Mutating an antibody against an OmpR family regulator

The target is a DNA-binding response regulator of the OmpR family from Alphaproteobacteria, possibly a single domain of it: MEFESVILLVVEDEPAIQLFLEDTLQDAGFSVRVACQGDEAISLLDGADFAPVGVVTDIRLGKGLKGWDVARHARELHPEIAIVYVTGDSAADWQAYGVPKSVLLPKPFAGAQLVTAVATLLNEQTSSL

The starting binder is an antibody Fv: VH: QVQLVQSGAEVKKPGASVKVSCKASGYTSTLQFMHWVRQAPGQGLEWVGWILMQKRVSFYAQKFRGRVTMTRDTSISTAYMELSRLRSDDTAVYYCARREILGGRIRKEYWGRGTLVTVSS VL: QAVLTQPPSVSGAPGQRVTISCTGSSSFNIGDSYVHWYQQLPGTAPKLLIYGDNKRQSGVPDRFSGSKSGTSASLAITGLQAEDEADYYCQSLVLTLLEYVFGGGTQLTVL

In silico complex, binder last:
Amino acid sequence: MEFESVILLVVEDEPAIQLFLEDTLQDAGFSVRVACQGDEAISLLDGADFAPVGVVTDIRLGKGLKGWDVARHARELHPEIAIVYVTGDSAADWQAYGVPKSVLLPKPFAGAQLVTAVATLLNEQTSSL
Amino acid sequence: QVQLVQSGAEVKKPGASVKVSCKASGYTSTLQFMHWVRQAPGQGLEWVGWILMQKRVSFYAQKFRGRVTMTRDTSISTAYMELSRLRSDDTAVYYCARREILGGRIRKEYWGRGTLVTVSS
Amino acid sequence: QAVLTQPPSVSGAPGQRVTISCTGSSSFNIGDSYVHWYQQLPGTAPKLLIYGDNKRQSGVPDRFSGSKSGTSASLAITGLQAEDEADYYCQSLVLTLLEYVFGGGTQLTVL
Repeated sequence: MEFESVILLVVEDEPAIQLFLEDTLQDAGFSVRVACQGDEAISLLDGADFAPVGVVTDIRLGKGLKGWDVARHARELHPEIAIVYVTGDSAADWQAYGVPKSVLLPKPFAGAQLVTAVATLLNEQTSSL
Repeated sequence: QVQLVQSGAEVKKPGASVKVSCKASGYTSTLQFMHWVRQAPGQGLEWVGWILMQKRVSFYAQKFRGRVTMTRDTSISTAYMELSRLRSDDTAVYYCARREILGGRIRKEYWGRGTLVTVSS
Repeated sequence: QAVLTQPPSVSGAPGQRVTISCTGSSSFNIGDSYVHWYQQLPGTAPKLLIYGDNKRQSGVPDRFSGSKSGTSASLAITGLQAEDEADYYCQSLVLTLLEYVFGGGTQLTVL
């Protein structure tokens, strides 16, 4: 059985974590596009032919825009896009700055936790496209 | 139209296992989550878990972890739910429900007619 | 300690309007997730009526509507008909657990 290509945007500036996120999601059957910085992620999202179903973003992305900004932009473009934040920080900032109906994964997390979070949010989508 | 055909009623003793099947008629290339929901006699609906039909990815409600296993055979479009170490309070109608996403403009959800599982000594 | 609370029963006369509430708990803010509504006629499987708080599923009459405000969601049925006599369930996703939960159900009686 084949299903439609399901593309996720991964936003992560640390190469080792980036590879882990990409490999984990690809093993679960998702296509992955990677951005190393928030500005790059926003440029990809603004692209006319790029329509990811979800974004997995680290909150801290080095210099420039943070994961909060990336997720907010993604939701402006795609109101029901799945948003998963990954962080080493406390959950308090997520309550203040996280987009509605998003998931926070505190580091460290297992690959299965990432896949479950993404799949569950896709399962909850209500948009008539 | 998609129809979900479930296996027949089962009578089991405490401590046994039961495996309920759910076969989908009709094929689609969209993401397909098969949910399992149970209903004890005279009681409300209780979510058990889901399995993603295209991959071996599943997630169970905490209450059932360690006792439930969801599997699928994509060659015959069939999902399975197995519940082990049965107790009398597992007596319920077990429904499968298929939720399709990323297809069409309209979210689609289909339900089986349910499988009665009775656990009695 | 229900996560989603519904009244056990409601009733109305034909042609009237009834509402069924669904409220979260101290541990679950219903505003954090979508609310879905299901109808279950006697002896049948549940049927999705309303999804994403207020969207009607295909084939559901427009006299069924959903809304959500603050800590409460509501299913409204106008022009009540005898065939509306059924059990009604709200459902939501508890994001912190990634688990779906149903309300306890509401038995609607048409007088």

The site centers on the target helix from Val115 to Glu124, with the following tail, the N-terminal segment and loops bearing Glu80 and Lys101 around it. Numbering is sequential along each chain. Antibody residues are labeled heavy or light, and all others belong to the target. Every structure and binding outcome here is computed rather than measured.

The first mutant has alanine in place of heavy Phe59, tyrosine in place of heavy Leu102 and tryptophan in place of heavy Gly104. Predicted affinity declines from the starting design, which remains the running best. The tryptophan reaches Val53 and Leu129, but the tyrosine gives up leucine's contact with Val53, and alanine hardly reaches Thr116. The new packing apparently fails to repay these losses.

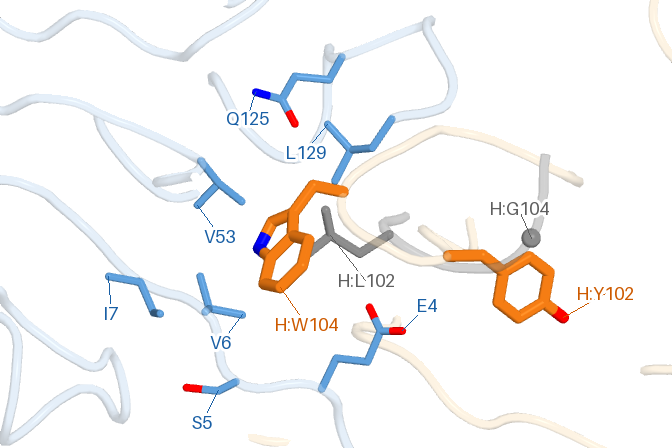
Tryptophan in place of heavy Gly104 and tyrosine in place of heavy Leu102 near Val53 and Leu129, with old side chains gray (overlaid on the new pose), new ones orange and target residues blue. Dashes in these pictures mark polar contacts in a single prediction; only those that persist from model to model count as bonds in the text.

Carrying valine in place of both heavy Phe59 and heavy Leu102, and alanine in place of heavy Arg99, the antibody is predicted to bind more weakly than the running best. Arginine forms a salt bridge with Glu124 and a hydrogen bond to the Asn123 backbone, and alanine can supply neither. Heavy position 102 also loses Val53, so the cost may be shared.

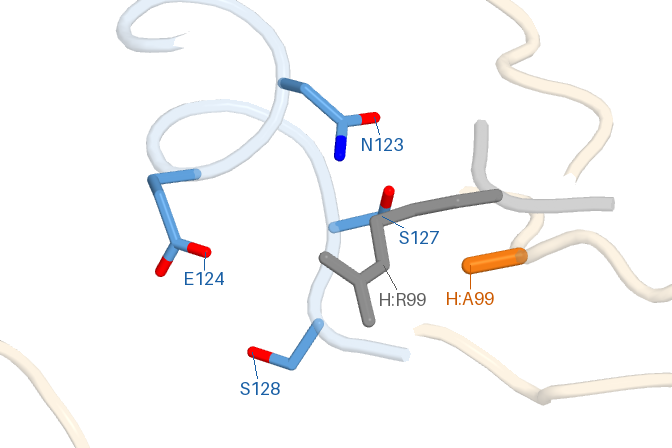
Alanine in place of heavy Arg99, with target Asn123 and Glu124.

For phenylalanine in place of heavy Leu31, tyrosine in place of light His36 and asparagine in place of light Leu98, the computed verdict is strongly unfavorable. Phenylalanine trades Phe3 for Phe30, tyrosine adds a bond to the Asn123 backbone, and asparagine loses Ala117. A polar amide may suit that helix surface poorly, though the contacts do not explain so large a drop.

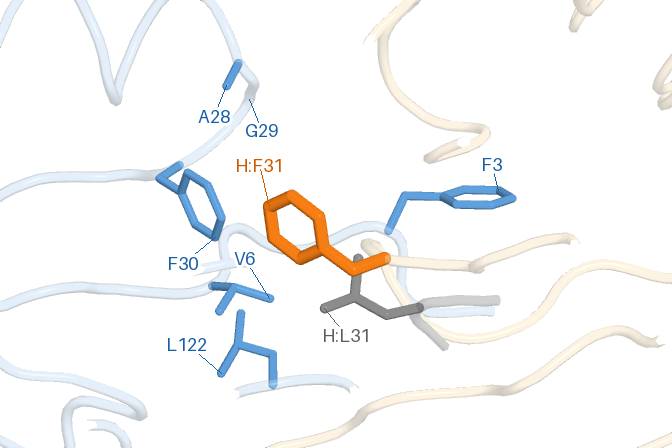
Phenylalanine in place of heavy Leu31, with target Phe3, Val6 and Phe30.

With leucine in place of heavy Ile106 and asparagine in place of light Asp32, predicted affinity stays about level, and neither mutation is kept. Before and after, the heavy position only grazes the tail and the light position only grazes Lys101, which probably leaves little to gain or lose.

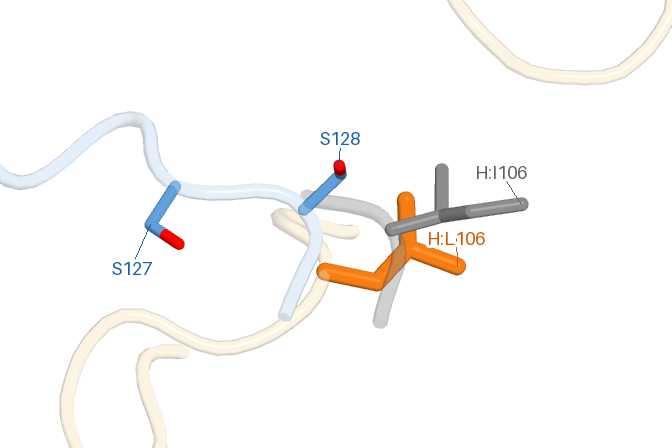
Leucine in place of heavy Ile106, with target Ser127 and Ser128.

Carrying leucine in place of heavy Ser29, heavy Phe33 and light Asp32, the antibody is expected to bind much like the running best, which stays unchanged. Heavy Leu33 still covers Ala119 and Asn123. Heavy position 29 loses a backbone hydrogen bond with Glu4 while light position 32 gains one with Lys101, so the changes may cancel.

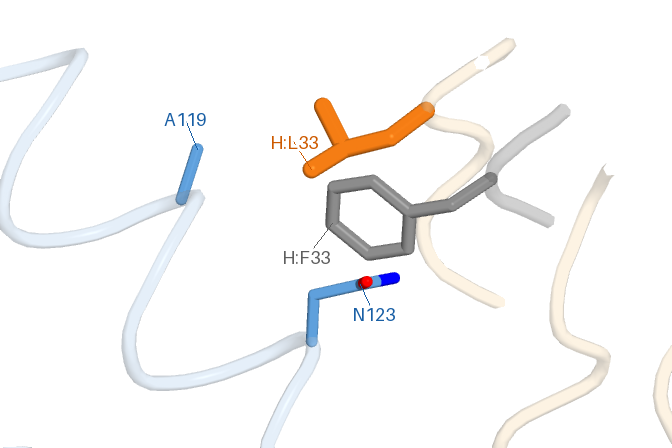
Leucine in place of heavy Phe33, with target Ala119 and Asn123.

For valine in place of heavy Lys55, aspartate in place of light Tyr34 and tyrosine in place of light Leu98, the predicted verdict is favorable, and this mutant becomes the running best. Aspartate gives up a hydrogen bond to Glu80 but forms a salt bridge with Lys101, which may outweigh its closeness to the negative Glu124. Valine adds hydrophobic contact with Phe30, and light Tyr98 lays a broader side chain over Thr116, Ala117 and Thr120. Any of these could contribute.

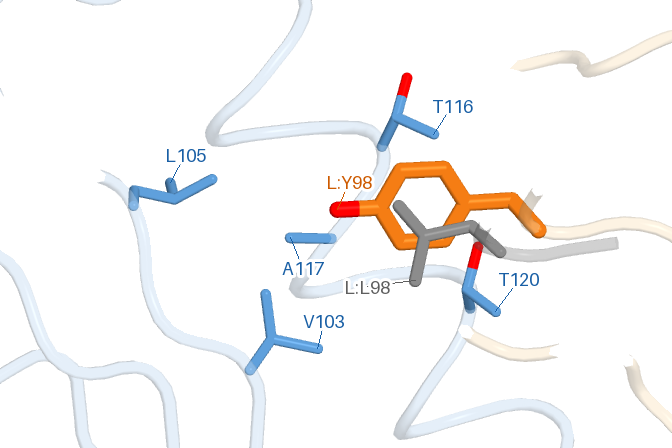
Tyrosine in place of light Leu98, with target Thr116, Ala117 and Thr120.

With leucine in place of heavy Phe33, glutamine in place of heavy Met53 and isoleucine in place of light Leu93, modeled affinity falls below the new running best. Heavy Phe33 now reaches Leu122 and leucine does not, which may be why a mutation tolerated earlier appears in a weaker mutant here. However, isoleucine also loses Thr120, and glutamine loses a faint contact with Phe3.

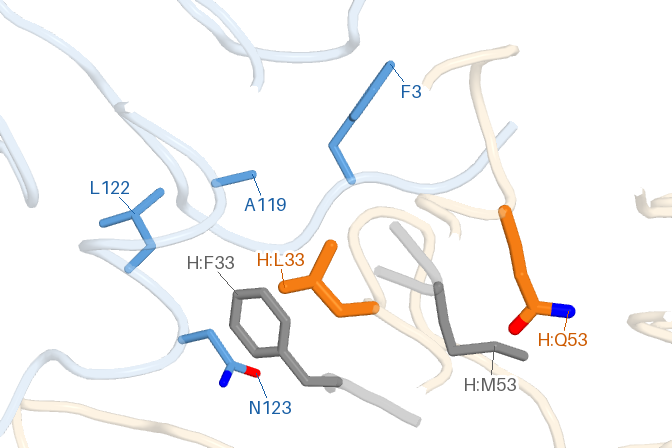
Leucine in place of heavy Phe33 and glutamine in place of heavy Met53, with target Phe3, Ala119 and Leu122.

Carrying arginine in place of heavy Gln32, tyrosine in place of heavy Gly104 and phenylalanine in place of light Tyr98, the antibody is predicted to be a weaker binder. Arginine settles against Phe3, tyrosine bonds to the Pro52 backbone and meets Val53 and Ile81, and phenylalanine adds Val103. These gains leave the decline unexplained, a reminder that more contact need not mean a better design.

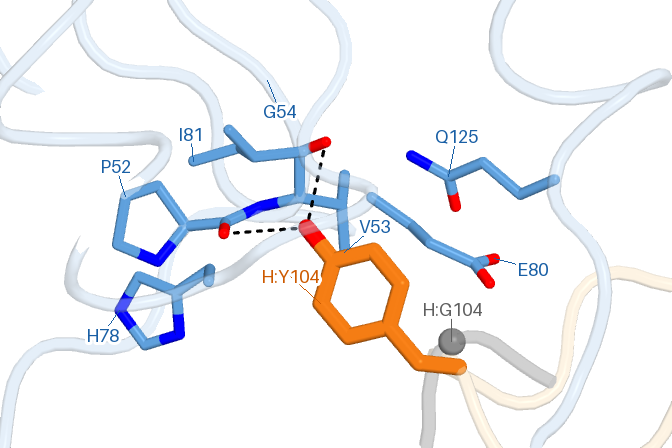
Tyrosine in place of heavy Gly104, with target Pro52, Val53, Glu80 and Ile81.

For glutamate in place of heavy Arg105 and leucine in place of light Tyr98, the computed verdict is unfavorable. Glutamate loses arginine's contact with Ser127. Leucine touches the same helix residues as tyrosine, but nearby light Leu95 loses Val103 and Leu121, suggesting that the ring may help position its neighbor.

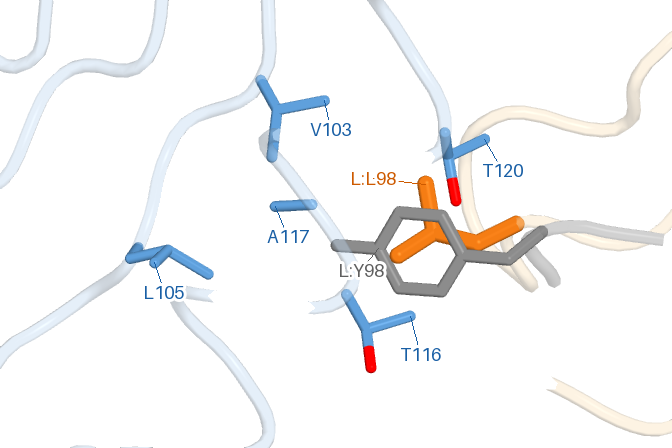
Leucine in place of light Tyr98, with target Val103, Thr116 and Thr120.

With threonine in place of heavy Ser29, lysine in place of light Asp34 and histidine in place of light Tyr100, predicted affinity drops sharply. Threonine picks up Met1, and lysine exchanges the Lys101 salt bridge for one with Glu80. The shorter histidine loses tyrosine's hydrogen bond to Glu124 and its close fit against Asn123. Both the charge reversal and the looser hold on the helix are plausible causes.

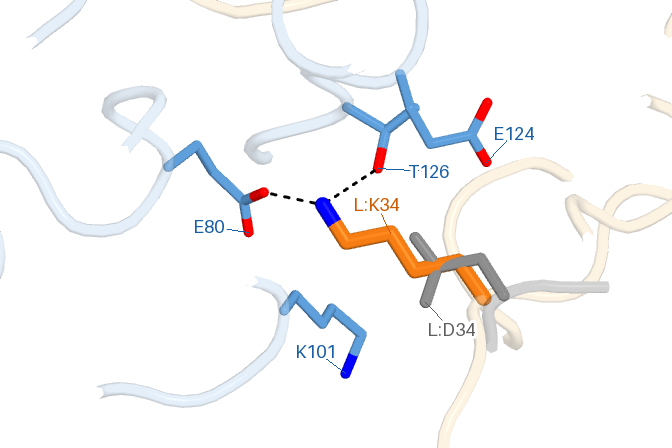
Lysine in place of light Asp34, with target Glu80, Lys101 and Thr126.

Carrying asparagine in place of heavy Gln54, phenylalanine in place of light Leu95 and arginine in place of light Tyr98, the antibody is expected to bind far more weakly. Asparagine adds Val6, phenylalanine trades Lys101 for Thr120, and arginine loses Thr116. Hydrogen bonds from heavy Arg99 to the Asn123 backbone and from light His36 to Glu124 also disappear, so the new light chain residues may disturb the fit along the helix.

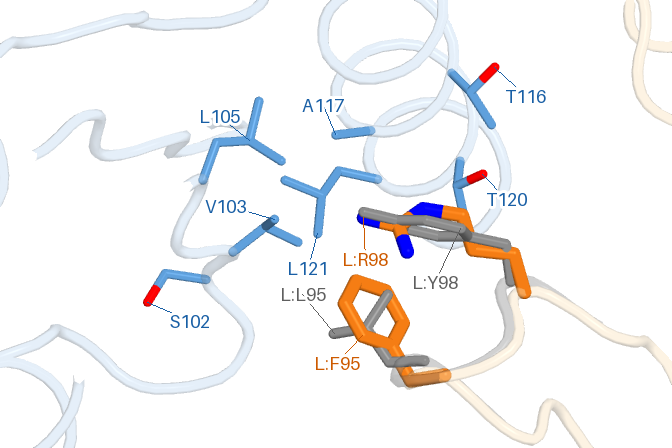
Arginine in place of light Tyr98 and phenylalanine in place of light Leu95, with target Val103, Thr120 and Leu121.

For phenylalanine in place of heavy Tyr27 and isoleucine in place of heavy Leu31, the predicted verdict is neutral, and the running best stands. The ring moves from Glu2 to Met1, while isoleucine keeps Val6 and loses Leu122. This edge of the site seems to tolerate conservative changes.

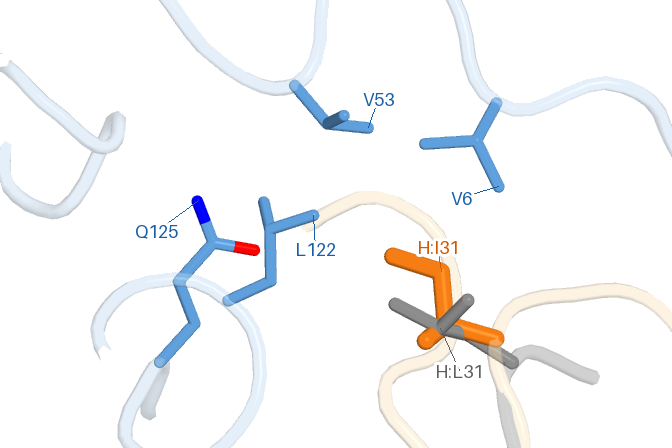
Isoleucine in place of heavy Leu31, with target Val6 and Leu122.

With glycine in place of heavy Arg105 and tryptophan in place of heavy Arg107, predicted affinity improves, and both mutations join the running best. Heavy Arg107 has no lasting partner, whereas tryptophan lies against Glu124 and Thr126 and hydrogen bonds to the Gln125 backbone. Glycine replaces packing against Ser127 with a bond between the two backbones. Its flexibility and the broad indole ring may together help the loop fit the tail.

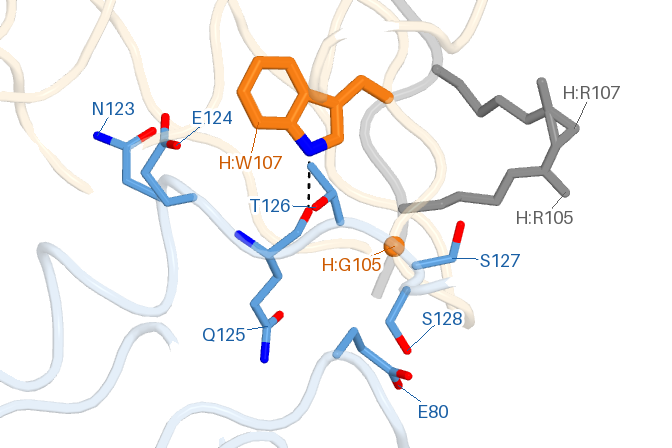
Glycine in place of heavy Arg105 and tryptophan in place of heavy Arg107, with target Glu124 through Ser127.

Carrying tyrosine in place of heavy Ser29 and asparagine in place of heavy Phe33, the antibody is modeled as weaker than the running best. Tyrosine loses Glu4. Asparagine bonds to Asn123 but gives up the ring's packing against Ala119 and Leu122. The antibody also shifts, and heavy His35 and heavy Arg99 lose bonds to Asn123, so a small polar group seems a poor substitute for nonpolar cover here.

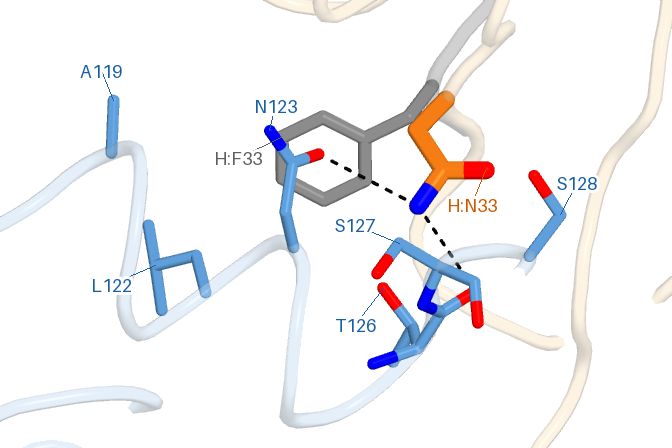
Asparagine in place of heavy Phe33, with target Ala119, Leu122 and Asn123.

For isoleucine in place of heavy Leu31, glutamine in place of heavy His35 and asparagine in place of heavy Gln54, the computed verdict is favorable, and all three are carried forward. Isoleucine moves from Val6 and Leu122 to Val53, glutamine preserves the bond to Asn123, and asparagine adds one to the Glu4 backbone. The gain comes even though heavy Arg99 loses its Glu124 salt bridge. The same isoleucine and asparagine appear in earlier discarded mutants, so their value may depend on their company.

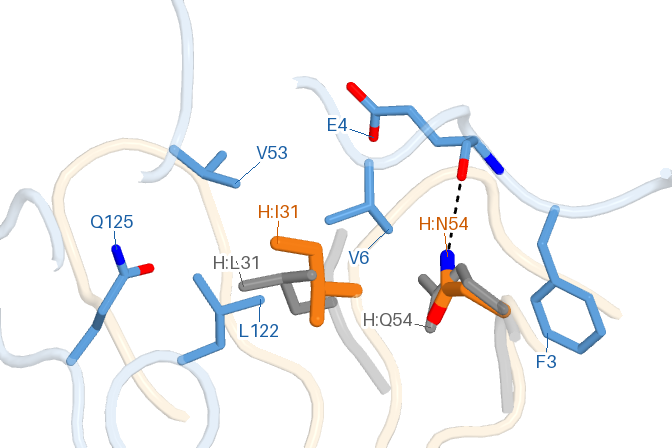
Asparagine in place of heavy Gln54 and isoleucine in place of heavy Leu31, with target Phe3, Glu4, Val6 and Val53.

With arginine in place of both heavy Gly105 and heavy Trp107, and methionine in place of light Tyr98, predicted affinity declines. Methionine keeps the helix contacts, but the arginines give up glycine's bond to Ser127 and tryptophan's hold on the tail, which is the likelier cause.

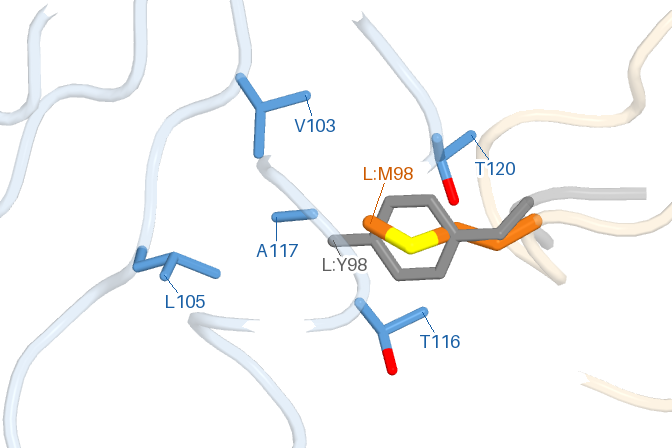
Methionine in place of light Tyr98, with target Thr116, Ala117 and Thr120.

The best design overall carries heavy Ile31, heavy Gln35, heavy Asn54, heavy Val55, heavy Gly105, heavy Trp107, light Asp34 and light Tyr98, and is predicted to bind far better than the start: VH: QVQLVQSGAEVKKPGASVKVSCKASGYTSTIQFMQWVRQAPGQGLEWVGWILMNVRVSFYAQKFRGRVTMTRDTSISTAYMELSRLRSDDTAVYYCARREILGGGIWKEYWGRGTLVTVSS VL: QAVLTQPPSVSGAPGQRVTISCTGSSSFNIGDSDVHWYQQLPGTAPKLLIYGDNKRQSGVPDRFSGSKSGTSASLAITGLQAEDEADYYCQSLVLTLYEYVFGGGTQLTVL

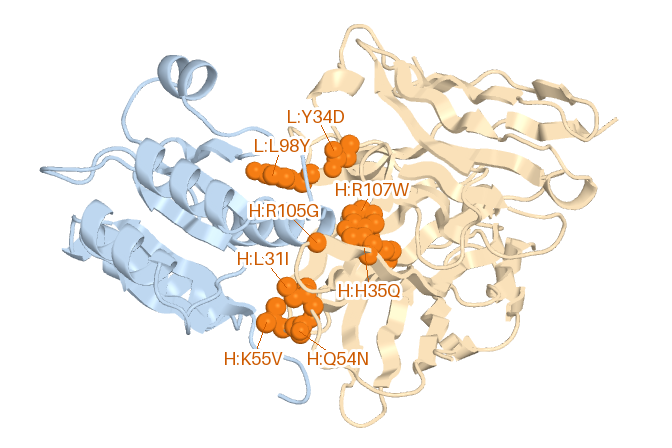
The final complex, with the target pale blue, the antibody pale orange and side chains that differ from the start as orange spheres.

The predictions favor a binder that covers the target helix with large, mostly nonpolar side chains: heavy Phe33 over Ala119 and Leu122, heavy Phe59 against Thr116, and light Leu93 and light Tyr98 around Thr120. At the helix end they favor hydrogen bond donors, with heavy Gln35 and heavy Arg99 serving Asn123, and light His36 and light Tyr100 serving Glu124. Around this core, the preferred design offers an acid at light 34 for Lys101, a short amide at heavy 54 for the Glu4 backbone, and glycine at heavy 105 with tryptophan at heavy 107 for the tail.

The predictions disfavor mutants that put a small polar residue at heavy 33, shorten heavy Arg99 or light Tyr100, reverse the charge of light Asp34, replace light Tyr98 or add a bulky ring at heavy 104. Because every mutant combines mutations, each of these preferences is an inference from how groups of changes fare.